The target was bleomycin resistance protein: MSSAFPGAVPEIPVADIEAAASYYEKCLGFTIDWVAREDGIAGISKGDCRMFLTNAAFREQYGNRAPILVWLNLDSNQEVDELHARWSASNARVVSPLESKPWKLREFTVADPDGNLLRVFHDFNRDE

The starting antibody Fv had a heavy chain (HC) and a light chain (LC), each numbered sequentially: VH: QVQLQESGPGLVKPSQTLSLTCSFSGFSLSDVGLGVGWIRQPSGKGLEWLAYIDFQGIKEYNPSLKSRLTISKDTSKNQVSLKITSVTAADTAVYFCAREVSYYFDYWGQGTLVTVSS VL: DIQMTQSTSSLSASVGDRVTITCRASQRISFMVAWYQQKPGKAVKLLIYYADILKSGVPSRFSGSGSGTDYTLTISSLQQEDFATYFCQQLDTTPWTFGQGTKLEIK

Computed backbone of the complex, before any changes:
């Protein structure tokens, strides 16, 4: 086993895993990989980005968790801008507008219906 | 198992404030991703969305009525309240509360009739 | 505001018929469309969400379709218990507006 970790898989707390999975698919362009209805967990992906959606029953032993923020690192400013346009057209709730920050990140943030945040960004300091 | 029930005054005089309460069971607004909204149906007319409040306390109002509406929640009592100020005969309707999840209303109360009359 | 128009206010059909109810948005919207059934003295029921996803526990004779401005609810083989008023709702843009309703009467 190498010293590198594989990609992390964030757990996204949601109220209804089937509805949330459908939202991520239809609105945000994720693929629904599997849904374990009796266990209250689903797997979704977009390319190499994998996430688990979990409902309150799955999380019961640990109590309800607050919504989380996930950063999604894209390869270029152009890809950030294009995803912003696609997600805006698909009725994603943009909660932080598309802009270039003074610290050289091109970014925007959307919220899912459960209050989780996806922050899409590219560090364009290296583009120069 | 999810149940919602509206309560209200039945009769309200013009210019008064209408106060409505939604009491619910089978879920909590401490639960991630859930909200409660208010919808009304005037006699012989369609449904009109009024407002919602979610588990985080984020509120949205129908812009045409926003200046007269106040929505609030009491999570420990499983209640959501709606106030409508300066009522007129146009506010006579059946008022429903409904659970909001993922931008749709999956469970509704039976509704309560409110009549605005002199 | 986005207007949702159900051009048919009342519709008569027989048990076993295929029934289609349409709803038109005043501008293009995303898939955020729901269909509800309302019966006198009963709580409103959600049938379809996200334009075409059947709510769990709703009979499979109900289906939804549509995109852009045009959305439909279909009952493939009408049953006696389907006598009700049906509403569409868009949840794309606040205010989340409803259609006027279509009352389905069974002969």
């Amino acid at each position: 086993m190498s010293s590198a970790f594989p990609g992390a898989v964030p757990e996204i707390p949601v109220a209804d895993i089937e509805a949330a999975a459908s939202y991520y698919e239809k609105c945000l362009g994720f693929t629904i990989d599997w849904v374990a209805r009796e266990d209250g967990i689903a797997g979704i992906s977009k390319g190499d980005c994998r996430m688990f959606l979990t409902n309150a029953a799955f999380r019961e032993q640990y109590g309800n968790r607050a919504p989380i923020l996930v950063w999604l690192n894209l390869d270029s400013n152009q890809e950030v801008d294009e995803l912003h346009a696609r997600w805006s057209a698909s009725n994603a709730r943009v909660v932080s507008p598309l802009e270039s920050k003074p610290w050289k990140l091109r970014e925007f943030t959307v919220a899912d219906p459960d209050g989780n945040l996806l922050r899409v960004f590219h560090d364009f300091n290296r583009d120069e | 198992q999810v149940q919602l029930q509206e309560s209200g005054p039945g009769l309200v005089k013009p210019s008064q404030t209408l106060s409505l309460t939604c009491s619910f069971s089978g879920f909590s607004l401490s639960d991630v991703g859930l909200g409660v909204g208010w919808i009304r149906q005037p006699s012989g007319k369609g449904l009109e969305w009024l407002a919602y409040i979610d588990f985080q306390g984020i509120k949205e109002y129908n812009p045409s009525l926003k200046s007269r509406l106040t929505i609030s929640k009491d999570t420990s009592k499983n209640q959501v309240s709606l106030k409508i100020t300066s009522v007129t005969a146009a506010d006579t309707a059946v008022y429903f509360c409904a659970r909001e999840v993922s931008y749709y209303f999956d469970y509704w109360g039976q509704g309560t009739l409110v009549t605005v009359s002199s | 505001d986005i207007q949702m128009t159900q051009s048919t206010s009342s519709l008569s059909a027989s048990v076993g018929d295929r029934v289609t109810i349409t709803c038109r948005a005043s501008q293009r919207i995303s898939f955020m469309v729901a269909w509800y059934q309302q019966k006198p003295g009963k709580a409103v029921k959600l049938l379809i969400y996200y334009a075409d996803i059947l709510k769990s526990g709703v009979p499979s004779r109900f289906s939804g379709s549509g995109s852009g401005t045009d959305y439909t609810l279909t009952i493939s083989s009408l049953q006696q218990e389907d006598f009700a008023t049906y509403f569409c709702q868009q949840l794309d843009t606040t205010p989340w507006t409803f259609g006027q309703g279509t009352k389905l009467e069974i002969k």

All structures and effects on binding were computed predictions, not measurements.

## Round 1

As long as LC F31W and LC I53Y were included, the binder was predicted to outbind the starting design, and both entered the baseline. LC W31 kept the phenylalanine's contacts with target K26 and C27, reached Y23, and hydrogen-bonded to the S90 backbone. LC Y53 retained target K26 while adding S22 and a hydrogen bond to E25. Larger aromatics that donate hydrogen bonds plausibly suited this partly polar helix.

Elsewhere, HC D31 gained a salt bridge to target R65, HC V32 met V14, and HC D106 approached the like-charged D16. HC Y103 lost its hydrogen bond to target R93, while LC M32 and LC Y49 loosened from Y23 and A19, respectively.

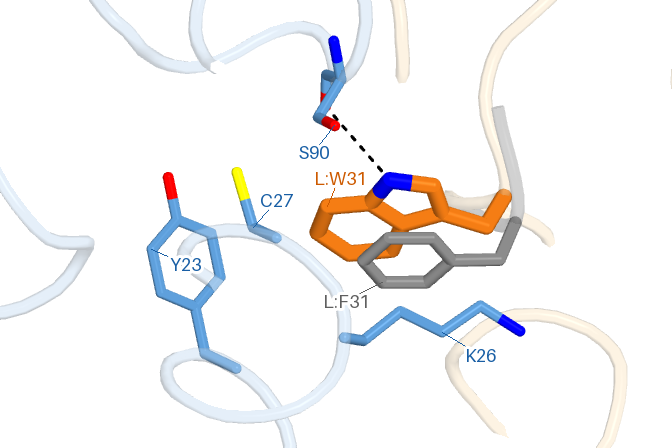
LC F31W is shown with the old side chain gray, the new one orange, and target Y23, K26, C27 and S90 blue. Each close-up shows one of several predicted models, with close polar atoms joined by dashes; the description keeps to bonds found in a majority of the models.

## Round 2

If given HC V32Y, HC Y104V and LC W31L, the binder was expected to bind far worse than the baseline. HC V32 had rested against target P13, V14 and P67, and HC Y104 against A19. No reliable pose emerged to show the new contacts. Tyrosine may have crowded the valine's site, and leucine lacked the ring nitrogen through which LC W31 could bond to target S90.

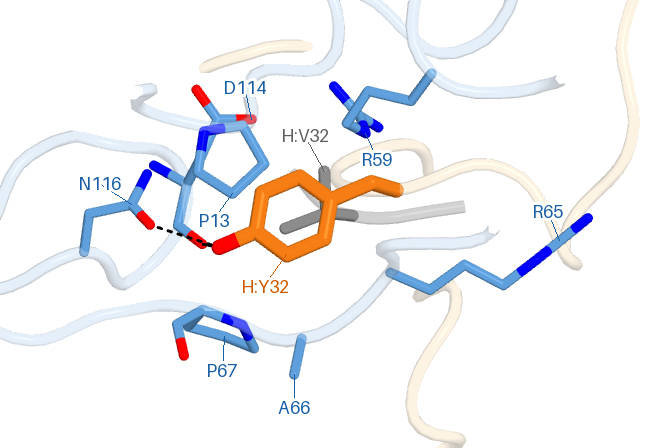
HC V32Y is shown among target P13, R65, A66, P67 and D114.

## Round 3

Upon HC S30D, HC Q56M and LC M32H, the modelled complex formed far less readily than the baseline. Neither HC position had touched the target consistently, and LC M32 had only grazed target Y23 and N91. The variant could not be placed with confidence, and these sparse contacts did not explain the loss.

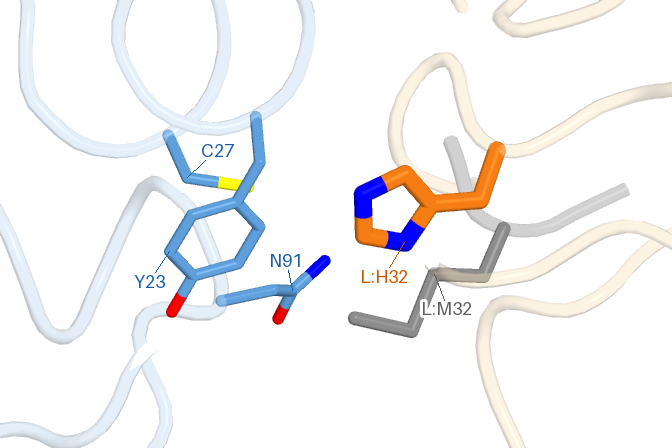
LC M32H is shown beside target Y23, C27 and N91.

## Round 4

With HC G33A and LC Y53P included, the binder was predicted to fall far short of the baseline, and its placement was uncertain. HC G33 had lightly touched target A15 and D114, where even a methyl group might have been awkward. Proline could not reproduce the hydrogen bond from LC Y53 to target E25, and probably covered less of S22 and K26.

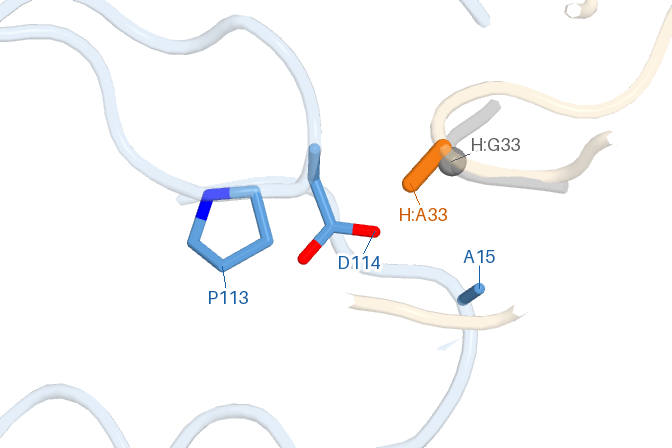
HC G33A is overlaid on the earlier pose, near target A15, P113 and D114.

## Round 5

Given HC V32I, HC F55Y and LC Y53I, the binder was expected to bind much worse than the baseline. No dependable pose resulted. HC V32 and HC F55 had both lain against target P67, so enlarging them may have crowded that loop. The LC reversion also removed the hydroxyl that had bonded to target E25, leaving several possible causes.

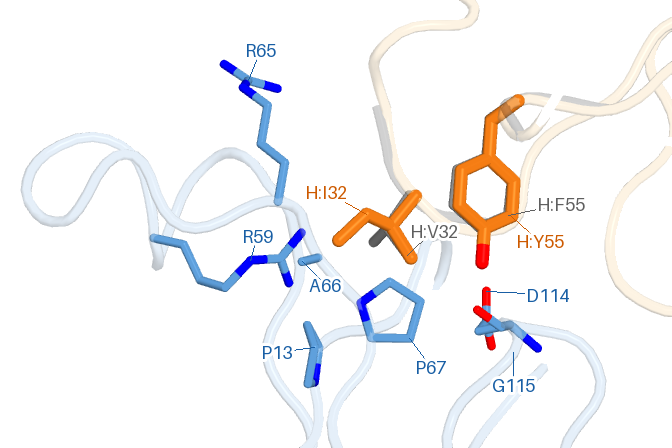
HC V32I and HC F55Y are overlaid on the earlier pose, near target P13, R65, P67 and D114.

## Round 6

Upon HC D31E and LC D92Y, the complex was predicted to form far less readily than the baseline. HC D31 had paired with target R65, and LC D92 had hydrogen-bonded to target N91. Glutamate preserved the charge but extended its reach, while tyrosine replaced a small acid with a bulky ring. Either might have disturbed a polar contact, though the new geometry remained unresolved.

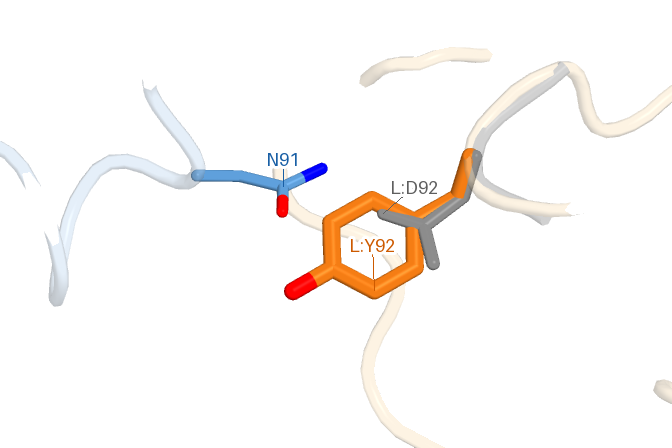
LC D92Y is overlaid on the earlier pose, beside target N91.

## Round 7

As long as it carried HC Y103M and LC W31Q, the binder was predicted to underperform the baseline by a wide margin. Both aromatics had contacted target Y23, with HC Y103 also meeting P113 and LC W31 covering K26 and C27. Flexible chains probably replaced these broad surfaces poorly, but no trustworthy pose was available to confirm it.

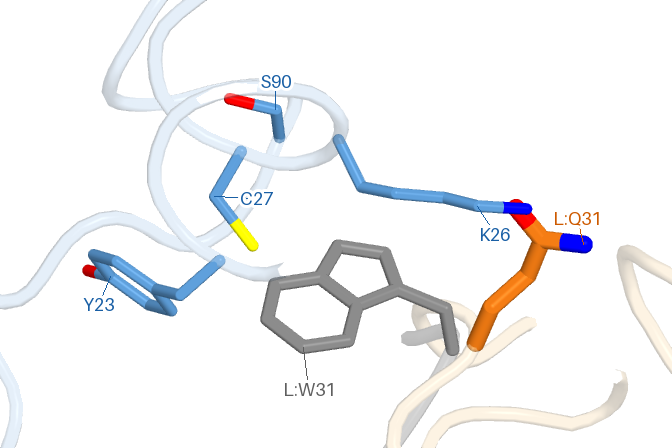
LC W31Q is shown with target Y23, K26, C27 and S90.

## Round 8

If given HC Y103W alone, the binder was expected to bind better, and this variant became the baseline. Tryptophan kept the tyrosine's contacts with target Y23 and P113 and extended to R93 and D112, although HC V32 lost target V14. The gain could be assigned to this substitution, whose larger ring presumably better filled the space between the target's helix and neighbouring loops.

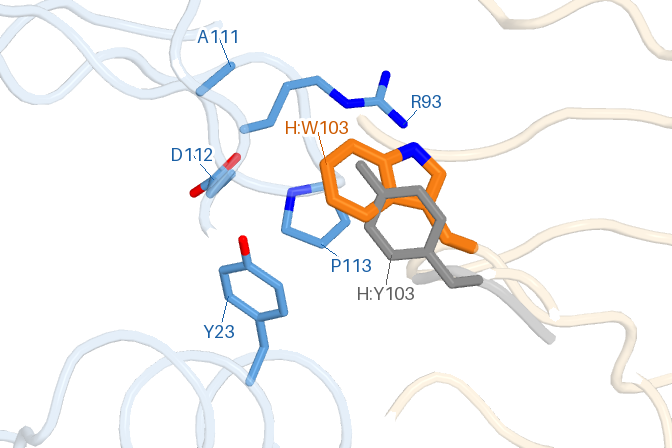
HC Y103W is shown among target Y23, R93, D112 and P113.

## Round 9

Upon LC Y53I and LC D92Q, the modelled complex formed less readily than the baseline. Isoleucine retained target K26 but gave up S22 and the hydrogen bond to E25. LC Q92 still bonded to target N91 and also leaned against it, while HC W103 lost target D112. The contacts suggested the missing tyrosine as the likelier cause, without isolating it.

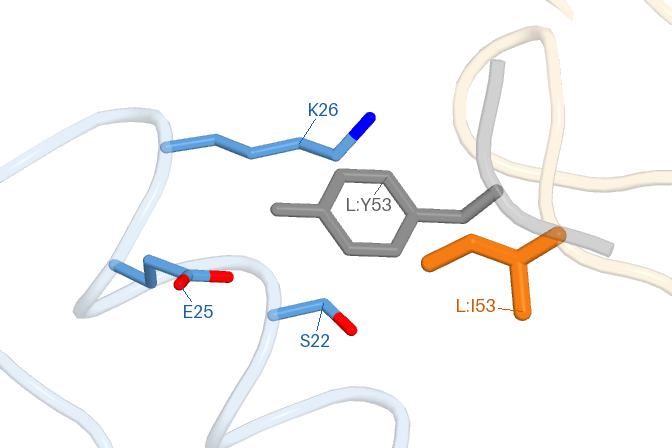
LC Y53I is shown beside target S22, E25 and K26.

## Round 10

With LC W31F as its only substitution, the binder was predicted to underperform the baseline greatly. Phenylalanine still met target K26 and C27, but lost Y23 and the hydrogen bond to the S90 backbone. In this background, tryptophan's extra surface and hydrogen-bond donor appeared to matter considerably.

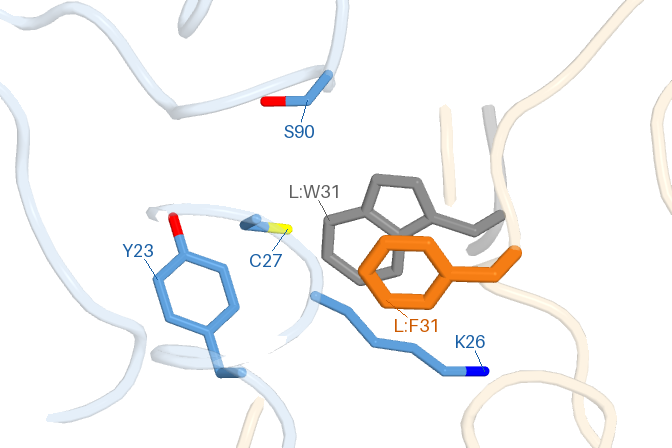
LC W31F is shown with target Y23, K26, C27 and S90.

## Round 11

Given LC S30G, LC W31F and LC A51E, the binder was expected to bind better, and all three entered the baseline. Glycine gave up the serine's packing and hydrogen bond with target N91, and LC F31 again kept only target K26 and C27. LC E51 just brushed target K26, whereas alanine had made no steady contact. HC F55 lost target D114.

These contacts did not explain the gain. Glycine may have relaxed the loop, or glutamate may have attracted the lysine from a distance. In either case, a substitution that was costly alone proved acceptable in a different setting.

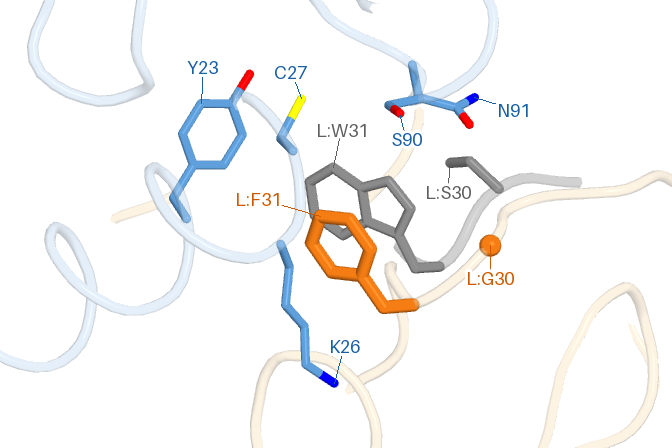
LC W31F and LC S30G are shown with target Y23, K26, C27, S90 and N91.

## Round 12

Upon HC F55L and LC F31D, the complex was predicted to form far less readily than the new baseline, with no reliable arrangement. HC F55 had rested on target P67, and LC F31 on target K26 and C27. Leucine offered no flat ring, and aspartate, despite the nearby lysine, probably could not replace the lost nonpolar surface.

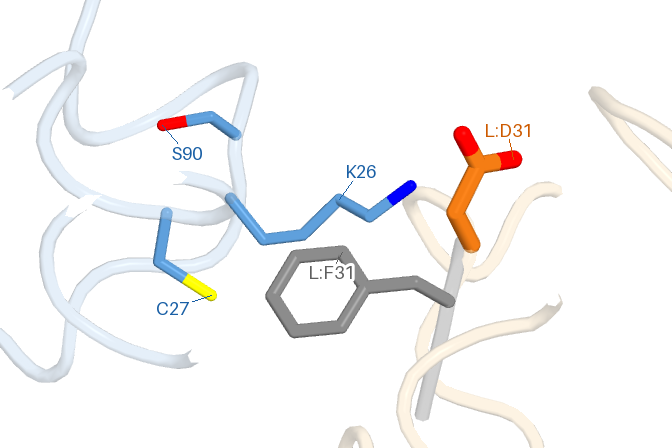
LC F31D is shown near target K26, C27 and S90.

## Round 13

As long as HC Y104L and LC F31G were included, the binder was predicted to trail the baseline badly. HC Y104 had skimmed target D16 and A19, and leucine skimmed only A19. LC G31 lost target C27 and scarcely reached K26. The salt bridge to that lysine passed from LC D52 to LC E51, LC M32 met target C27, and HC V32 lost target R65. The new contacts apparently could not compensate for the missing rings.

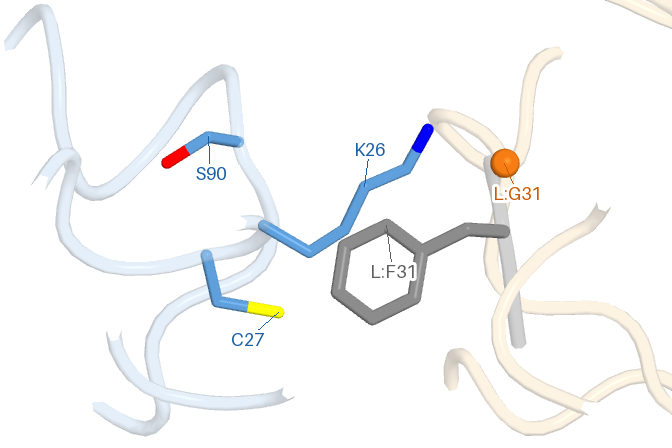
LC F31G is shown near target K26, C27 and S90.

## Round 14

If given HC F55E and LC W96L, the binder was expected to bind far worse than the baseline. Its position on the target was uncertain. Glutamate introduced a charge where HC F55 had covered target P67, close to the acidic D114, a plausible mismatch. LC W96 had only grazed target R93, but might have supported the surrounding binder loops.

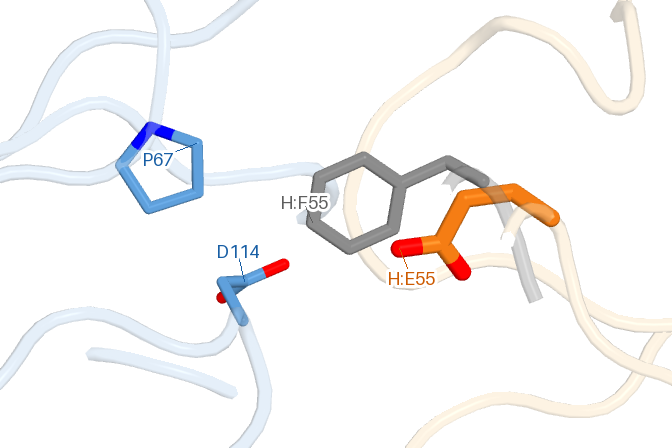
HC F55E is shown beside target P67 and D114.

## Round 15

Upon LC Y49F, LC T93E and LC W96Y, the modelled complex formed much less readily than the baseline. Framework residue LC F49 preserved the contact with target A19. LC E93 lost the threonine's faint contact with target R93, whereas LC Y96 turned a similarly faint contact into a hydrogen bond. HC F55 regained target D114. These seemingly benign changes left the large loss unexplained.

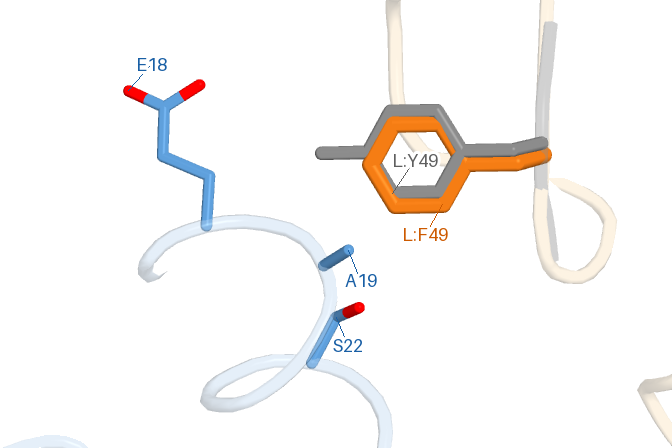
LC Y49F is shown beside target E18, A19 and S22.

## Round 16

With HC G33Y, LC Y50N and LC Y53F included, the binder was predicted to fall far below the baseline, and it could not be positioned reliably. Tyrosine may have been too large for the glycine's place near target A15 and D114. Along the target helix, LC N50 lacked the ring that had covered S22 and Y23, and LC F53 lacked the hydroxyl that had bonded to E25.

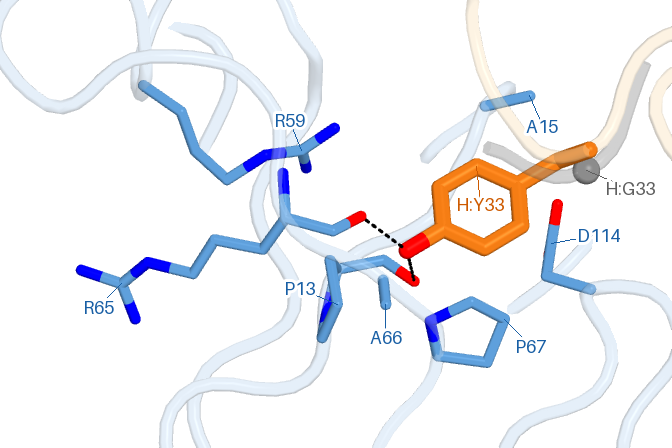
HC G33Y is shown among target P13, A15, R65, P67 and D114.

## Round 17

Given HC V32Y, HC G33M and HC F55L, the binder was expected to bind much worse than the baseline. HC V32 had nestled among target P13, R65, A66 and P67, with HC G33 near A15 and D114 and HC F55 against P67. Added bulk in the first HC loop and a lost ring in the second may have spoiled this fit, although no credible pose showed how.

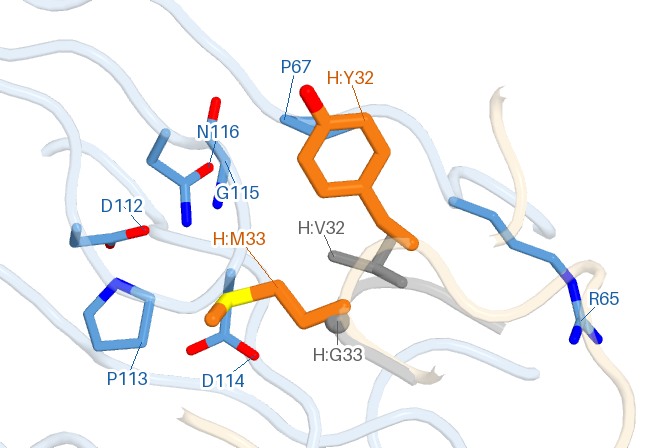
HC V32Y and HC G33M are overlaid on the earlier pose, near target R65, P67, P113 and D114.

## The final design

The best design came from round 11 and differed from the start by HC Y103W, LC S30G, LC A51E and LC I53Y. It was predicted to bind far better than the starting design, with moderate confidence in the modelled interface.

Its sequence was: VH: QVQLQESGPGLVKPSQTLSLTCSFSGFSLSDVGLGVGWIRQPSGKGLEWLAYIDFQGIKEYNPSLKSRLTISKDTSKNQVSLKITSVTAADTAVYFCAREVSWYFDYWGQGTLVTVSS VL: DIQMTQSTSSLSASVGDRVTITCRASQRIGFMVAWYQQKPGKAVKLLIYYEDYLKSGVPSRFSGSGSGTDYTLTISSLQQEDFATYFCQQLDTTPWTFGQGTKLEIK

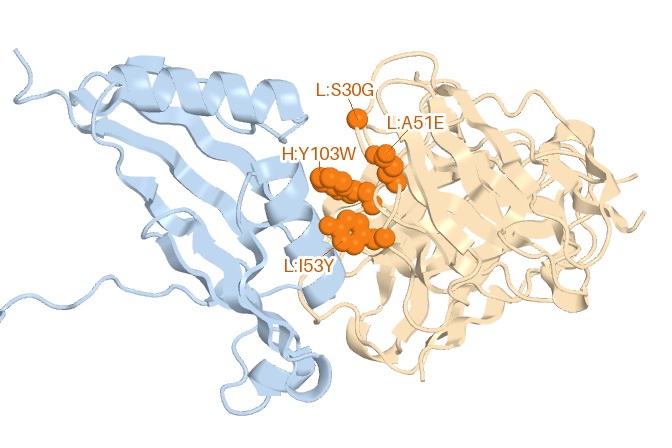
The final complex is shown with the target pale blue, the binder pale orange, and side chains that differ from the start as orange spheres.

The predictions favored aromatic coverage of the target helix from S22 to C27. The clearest gain came from tryptophan at HC 103, spanning target Y23, R93 and P113. Tyrosine appeared to suit LC 53 by combining packing with a hydrogen bond to target E25, alongside LC Y50 on S22 and Y23. LC 31 favored tryptophan when LC S30 and A51 were present, but phenylalanine served alongside LC G30 and E51.

Around target P13 and P67, the favored design kept compact HC V32 and G33 with aromatic HC F55. Aspartates supplied polar contacts: HC D31 to target R65, LC D52 to target K26, and LC D92 to target N91. The predictions argued against enlarging HC 32 or 33, removing the ring at LC 31 or HC 55, and replacing LC Y53, although each of these warnings rested on substitutions made in combination.